# A minibinder for an Enterococcaceae thioredoxin domain-containing protein

The starting design is a 78-residue helical minibinder that lays helices 1 and 3 against its target, a thioredoxin domain-containing protein from Enterococcaceae (possibly a single domain of it).

Starting design: QRRRDDEQLRPRFRLAARLIRRIRPRDPDLAAEFQRLYQEARRSNDPRLIRRLLRMIYYYFMDNDDDDDRRRRRRRRR

Target: MKVTLGGEAVTLVGNDLKVGDKAPDFSLNNLNNEPVQLANLLTQPVLLNVVPDIETGVCQLQTKRFNQEANKITEAKLVTISKNSREEQQNWCAGEGIDMEMLHDPELFFGREYGILIEELGIFARSIFIIDTDGKIAYVQIVPEIKQEPDYDEALTALKELINS

The two are predicted to dock like this:
């Protein structure tokens, strides 16, 4: 629950999700203005790559890394979620060759339901969630300092273990 | 209501003030500009002004990290 920006504490609001909890539902639009519901993704395990703002360098590194993994892993669905508008996400994806599913949450409902909304900034804490096909949280990483990248290997190991279970 | 709105804004002003203090030794001119914007936002109690200031400060920290590895990675990935 403790997250910092440049070493200064920020406030996370919303549910405190733990491994084993039922993942909160969502319906978020993709780049084609089509609603994507969590329940419809759960034919496979789902990794949610949550970034504070796609237009910053660390968020771009995070998303590029998971886009590379999404091209390799066919037994799971990897999606990126941010509060950024569809236009902001489209502009970035076009410039970087990103073909990963991108969902946006301009109303911040996903951020509140997943307990990673930063009250002061109106952005999300950097995080990774993995949800199994039963709709339960299988892995959670909330990065404690917004400026830092997540532990990619820990998350991907958890995903691969879930795929092979 | 207005009292609840003022309580919602207090954490934003508190965070901004603390972050501006961290910026001041590194970039006193920028800190002075952020301080001026802070005072304008505080006088008006405008949630959009304080949110905009916080976003400017956020981008400063994301772009001006003292970690050489982050600066090198950003330059290599442009």
């Amino acid at each position: 629950m403790k997250v910092t920006l440049g070493g200064e504490a920020v406030t996370l609001v919303g549910n405190d999700l733990k491994v084993g909890d039922k993942a909160p539902d969502f319906s978020l639009n993709n780049l084609n203005n089509e609603p994507v519901q969590l329940a419809n993704l759960l034919t496979q395990p789902v990794l949610l790559n949550v970034v504070p703002d796609i237009e910053t360098g660390v968020c771009q590194l995070q998303t590029k890394r998971f886009n590379q993994e999404a091209n390799k892993i066919t037994e799971a669905k990897l999606v990126t979620i941010s509060k950024n508008s569809r236009e902001e996400q489209q502009n970035w994806c076009a410039g970087e060759g990103i073909d990963m599913e991108m969902l946006h949450d301009p109303e911040l409902f996903f951020g509140r339901e997943y307990g990673i909304l930063i009250e002061e900034l109106g952005i999300f804490a950097r995080s990774i969630f993995i949800i199994d096909t039963d709709g339960k949280i299988a892995y959670v990483q909330i990065v404690p300092e917004i400026k830092q990248e997540p532990d990619y290997d820990e998350a991907l190991t958890a995903l691969k273990e879930l795929i092979n279970s | 209501q207005r009292r609840r709105d003022d309580e919602q804004l207090r954490p934003r002003f508190r965070l901004a003030a603390r972050l501006i203090r961290r910026i001041r030794p590194r970039d006193p001119d920028l800190a002075a500009e952020f301080q001026r914007l802070y005072q304008e936002a505080r006088r008006s109690n405008d949630p959009r002004l304080i949110r905009r200031l916080l976003r400017m400060i956020y981008y400063y920290f994301m772009d001006n990290d003292d970690d050489d590895d982050r600066r090198r990675r950003r330059r290599r990935r442009r």

Binder helix 1 runs along target L5, E8, V10 and E120, while helix 3 reaches target D53, T56, L121 and K147. All structures and binding effects here are computed, with no experimental measurements behind them.

Each round edits the parent sequence, the best design so far. Residues belong to the binder unless marked as the target's.

Round 1. L15 touches target V10 and E120, L19 meets target L5 and E8, and D65 pairs with target K147. What do L15R, L19K and D65P do? Prediction: A large loss of modelled binding, so the starting design stays. The variant cannot be placed reliably on the target. Putting charges where leucines cover nonpolar side chains may be costly, though proline also removes a salt-bridge partner.

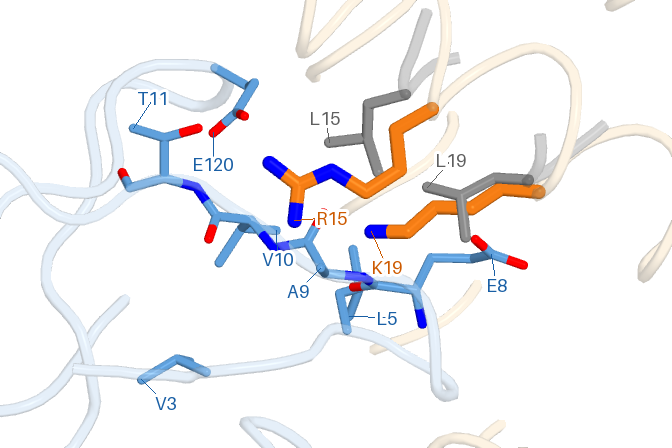
L15R and L19K, overlaid on the earlier pose near target L5, E8, V10 and E120, with old side chains gray, new ones orange and target residues blue. In every panel, a dashed line is a polar contact in that particular model; the text counts only contacts that most of the models share.

Round 2. F61 rests on target G6, and R73 has no lasting contact. How do F61Y and R73M fare? Prediction: Computed binding is about the same, and the edits are dropped. Y61 reaches target L5 and K147 as well as G6, but the wider contact brings no evident benefit.

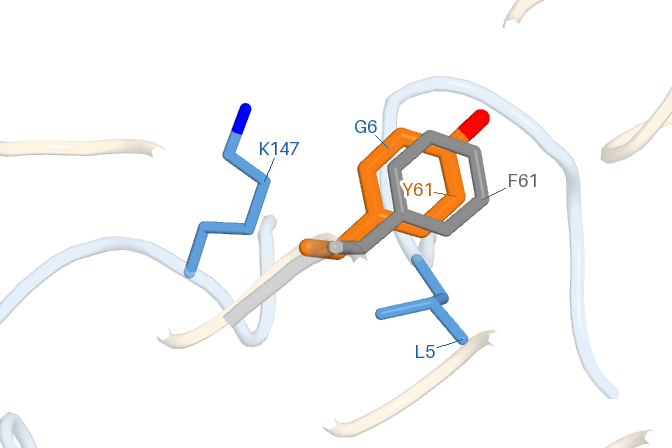
F61Y beside target L5, G6 and K147.

Round 3. With F61 still on target G6 and R78 outside the interface, what follows from F61I and R78Q? Prediction: The variant is expected to be a stronger binder and becomes the parent sequence. I61 sits against target L5 and K147, and its backbone hydrogen-bonds to that lysine. Since Q78 makes no lasting contact, the fit of the smaller, branched isoleucine is the likelier cause.

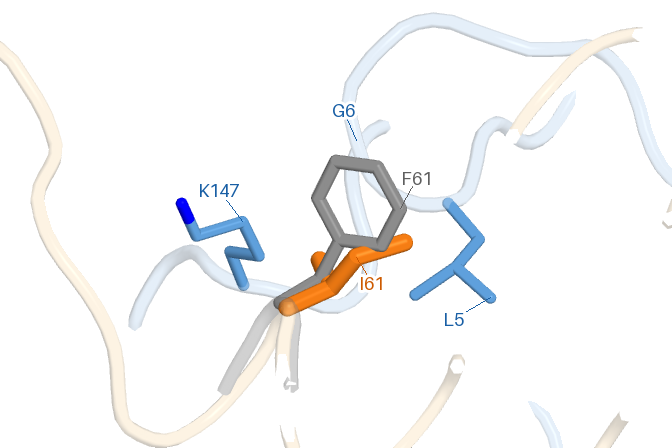
F61I with target L5, G6 and K147.

Round 4. P11 touches target E120, Y58 lies across target L5, D53, T56 and I123, and S44 and P47 lack steady partners. What comes of P11R, S44T, P47A and Y58V? Prediction: A predicted gain, and all four edits carry forward. R11 forms salt bridges with target E119 and E120, while V58 meets target L121. R12 gains a hydrogen bond to the target's E120 backbone, and R18 and R55 pair with target E8 and E88 respectively, although M62 loses some contacts. Arginine plausibly suits the acidic loop, but no edit is tested alone.

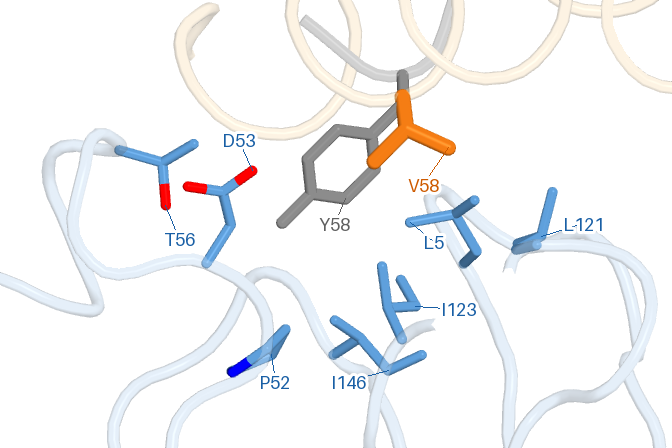
Y58V among target L5, D53, T56, L121 and I123.

Round 5. R12 hydrogen-bonds to the target's E120 backbone, and I61 contacts target L5 and K147. Do R12H and I61W help or hurt? Prediction: This design is far less likely to bind, by the model, and is set aside. H12 touches target E120 without the hydrogen bond, and W61 adds contact with target G6. Y59 loses its hydrogen bond to target D53, and R55 its bridge to target E88. Histidine may be too short, or bulky tryptophan may shift helix 3.

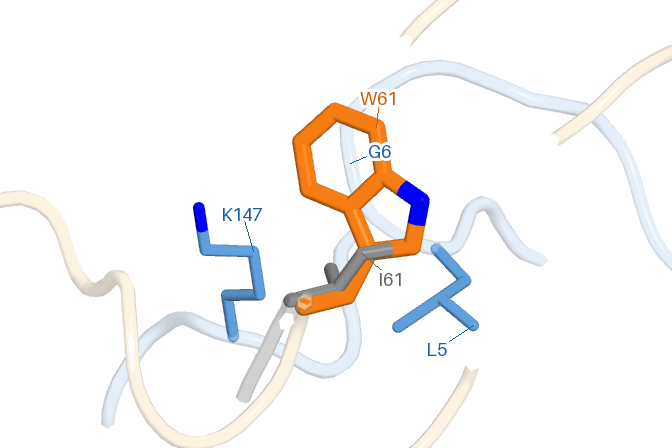
I61W near target L5, G6 and K147.

Round 6. L15 covers target V10, E120 and L121, R18 and R22 both pair with target E8, and V58 touches target L121. What about L15M, R18K, R22F and V58S? Prediction: The result is a poorer predicted binder and is not kept. K18 hydrogen-bonds to the target's A9 backbone and F22 rests on target G6 and E8, but both salt bridges disappear. M15 loses target L121, which S58 only grazes. Reduced charge pairing and thinner nonpolar cover could both contribute.

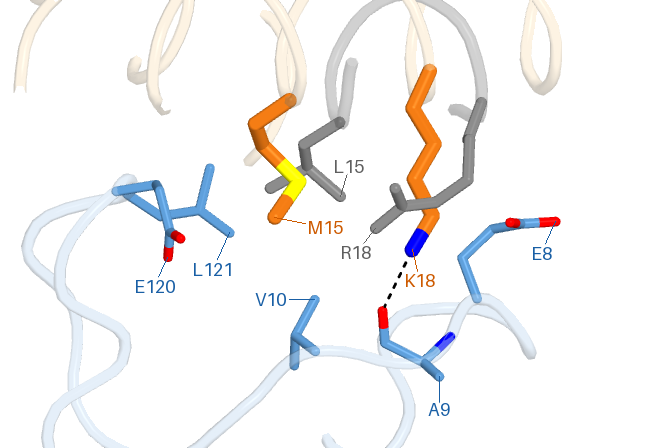
L15M and R18K with target E8, A9, V10, E120 and L121.

Round 7. L15 again covers target V10, E120 and L121, while R26 sits near the similarly charged target K147. What is the effect of L15M and R26K? Prediction: Modelled binding is essentially unchanged, and the parent sequence stays. M15 keeps leucine's partners, K26 has no steady one, and R18 adds a hydrogen bond to the target's A9 backbone. Methionine seems tolerated, which points to the other edits in round 6.

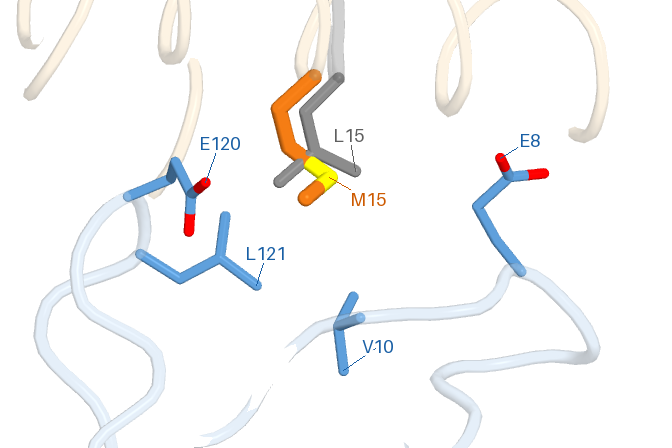
L15M beside target V10, E120 and L121.

Round 8. L15 has the same neighbors, Y59 hydrogen-bonds to target D53, and D63 to the target's G57 backbone. How do L15Y, Y59F and D63Y perform? Prediction: The set is computed to be strongly unfavorable and is discarded. Y15 adds a hydrogen bond to the target's T11 backbone, but F59 and Y63 merely brush the surface around target T56. Salt bridges to target E119 and E88 also vanish. The lost polar contacts probably matter, and phenylalanine lacks the hydroxyl needed to keep tyrosine's bond.

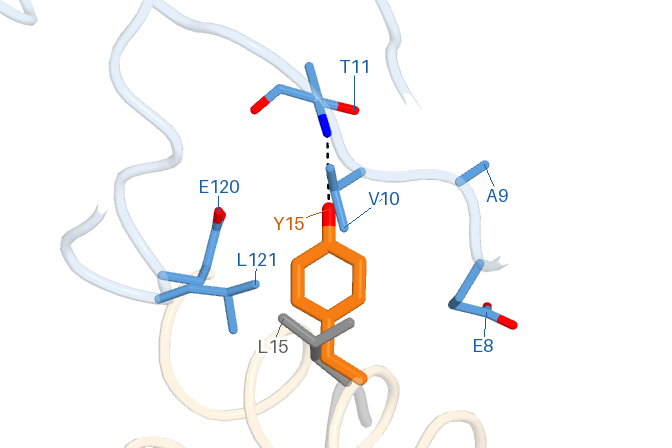
L15Y near target V10, T11, E120 and L121.

Round 9. R11 pairs with target E119 and E120, Y59 bonds to target D53, and I61 meets target L5 and K147. Where do R11Q, Y59W and I61L lead? Prediction: The variant is expected to be a weaker binder, so the parent sequence stands. Q11 scarcely reaches target E120, W59 retains only target T56, and L61 only target L5. Each position gives something up, so the cost may be shared.

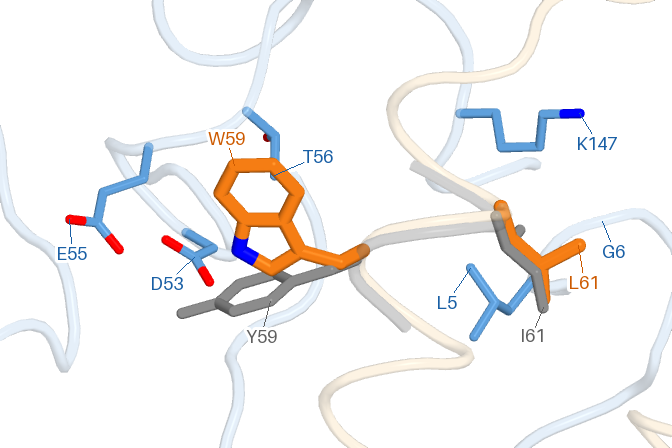
Y59W and I61L with target L5, D53, T56 and K147.

Round 10. L54 leans on target L121, D63 bonds to the target's G57 backbone, and the backbone of N64 bonds to target K147. What happens with L54Y, D63V and N64S? Prediction: A large predicted loss, and none is retained. Y54 still touches target L121 and V63 meets target T56, but both hydrogen bonds go, and Y59 leaves target D53. This suggests that the end of helix 3 becomes unseated.

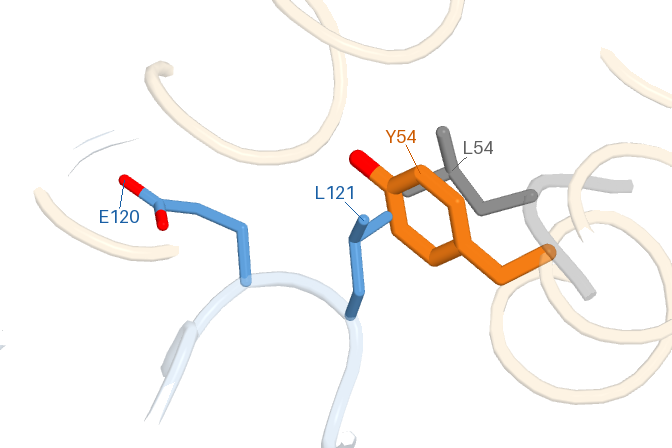
L54Y beside target E120 and L121.

Round 11. Q8 hydrogen-bonds to target E119, R11 bridges target E119 and E120, and L15 spans target V10, E120 and L121. How do Q8K, R11K and L15A compare? Prediction: By the model, the design is less likely to bind, and it is dropped. Neither lysine forms a salt bridge, A15 reaches only target E120, and R12 and Y59 lose hydrogen bonds. Positive charge alone may not replace arginine's reach, and alanine is probably too small.

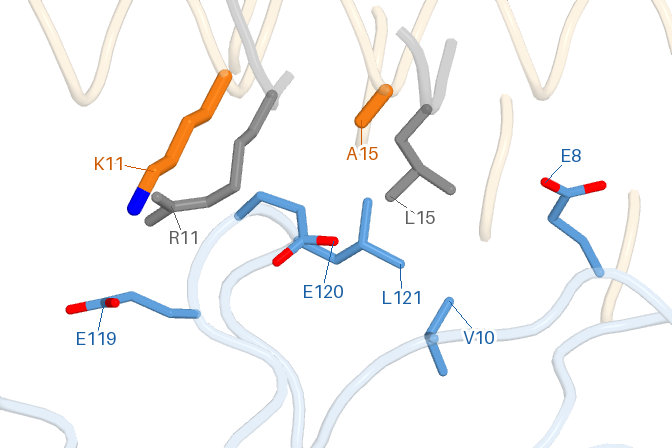
L15A and R11K with target V10, E119, E120 and L121.

Round 12. R18 pairs with target E8, L19 rests on target L5 and E8, and I61 on target L5 and K147. What do R18K, L19K and I61M bring? Prediction: A far poorer predicted binder, leaving the parent sequence in place. No dependable bound arrangement emerges, so contacts cannot explain the result. Round 1 shares L19K and behaves similarly, hinting that charge is unwelcome beside target L5, though neither round isolates it.

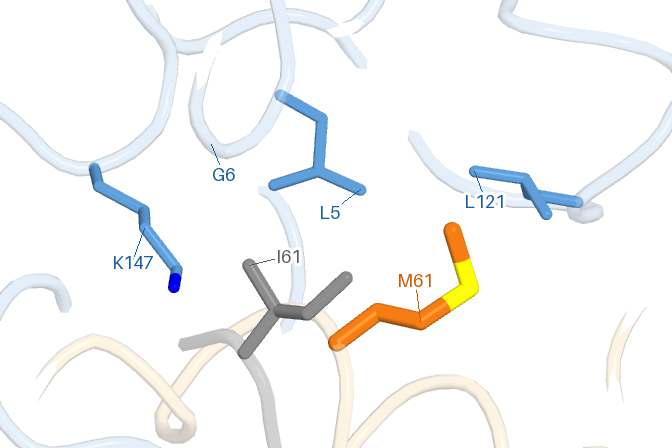
I61M with target L5, G6, L121 and K147.

Round 13. R11 pairs with target E119 and E120, R55 with target D53 and E88, and I61 touches target L5 and K147. What results from R11M, R55Y and I61Q? Prediction: The combination is computed to be highly unfavorable and is not adopted. M11 and Y55 make only glancing contacts, Q61 keeps just target L5, and Y59 parts from target D53. Removing two arginines that face acidic patches is a plausible cause.

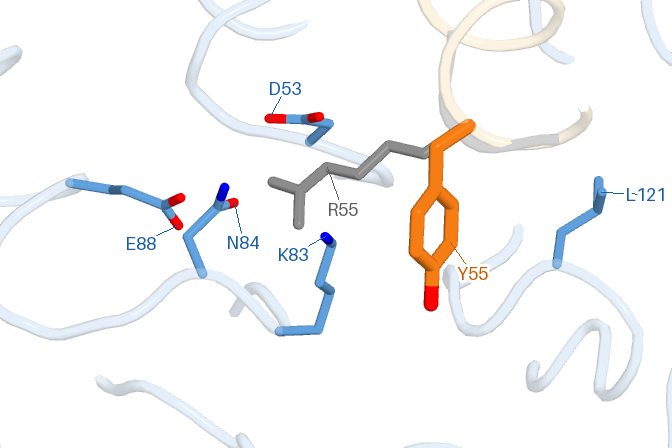
R55Y near target D53, K83, E88 and L121.

Round 14. Q8 hydrogen-bonds to target E119, L19 lies on target L5 and E8, and R72 has no regular partner. How do Q8L, L19F and R72L fare? Prediction: This is a better predicted binder, and it becomes the parent sequence. L8 lies along target E119 and E120, F19 keeps leucine's partners, and L72 stays unengaged. R18 gains a hydrogen bond to the target's A9 backbone. The larger phenylalanine may cover target L5 more fully, although L8 could equally be responsible.

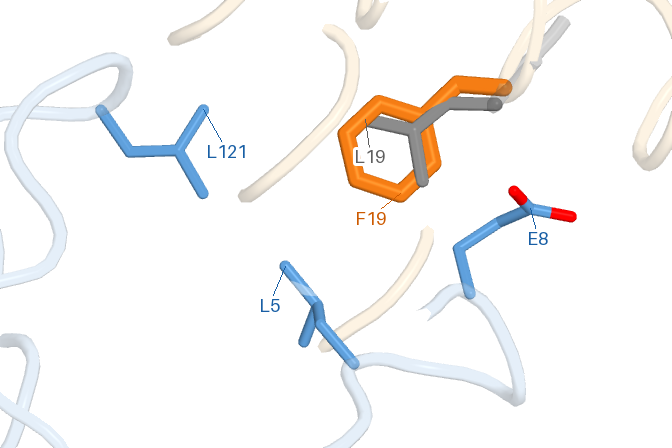
L19F beside target L5, E8 and L121.

Round 15. R18 engages target E8 and A9, R55 now lacks a steady partner, D63 contacts target T56 and G57, and D69 pairs with target K147. What follows from R18F, R55K, D63E and D69Q? Prediction: A predicted loss, so the edits are left behind. E63 preserves aspartate's contacts, and K55 pairs with target E88 while nearing target K83. F18 touches target E8 without arginine's polar bonds, Q69 only skims target Q148, and L15 and R22 lose target V10 and G7 respectively. The broken salt bridges at 18 and 69 likely outweigh the new one.

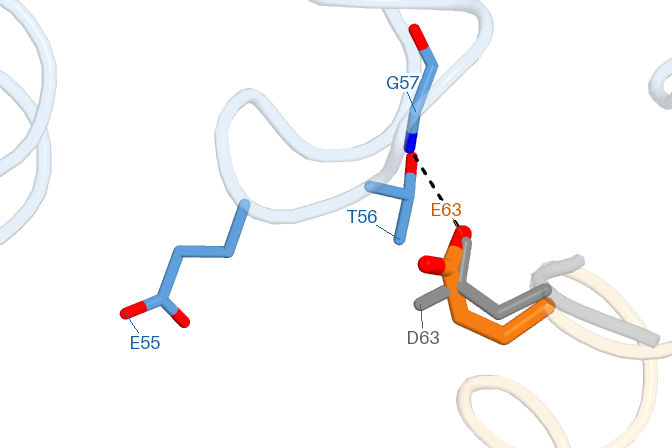
D63E with target E55, T56 and G57.

The best design overall comes from round 14 and is expected to be a much stronger binder than the start. It carries Q8L, P11R, L19F, S44T, P47A, Y58V, F61I, R72L and R78Q.

Final design: QRRRDDELLRRRFRLAARFIRRIRPRDPDLAAEFQRLYQEARRTNDARLIRRLLRMIVYYIMDNDDDDDRRLRRRRRQ

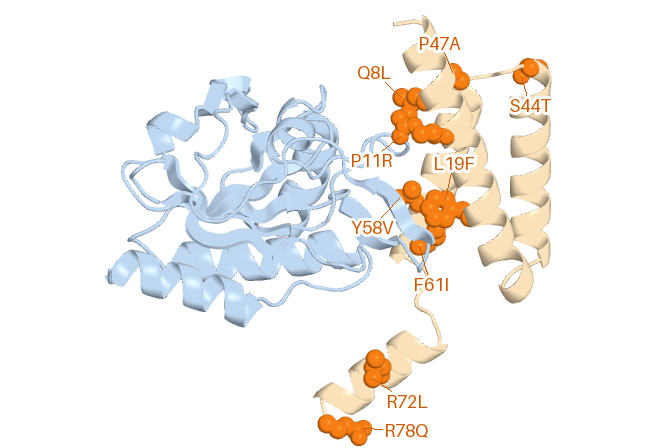
The final complex, with the target pale blue, the binder pale orange and side chains that differ from the start as orange spheres.

The predictions favor a nonpolar center bordered by charge pairs and hydrogen bonds. Target L5, V10 and L121 are best matched by leucine or methionine at binder position 15, phenylalanine or leucine at 19, leucine at 54, valine at 58 and isoleucine at 61. Arginines at 11 and 12, with L8 alongside, suit target E119 and E120, while arginines at 18 and 22 suit target E8. Y59 offers a hydroxyl to target D53, an acid at 63 bonds to the target's G57 backbone, and N64, D66 and D69 engage target K147.

The predictions disfavor lysine at 19, very small side chains at 15 or 58, replacing those helix 1 arginines, and losing the hydrogen bonds at 59 and 63. Because the edits come in groups, each single-position preference remains an inference.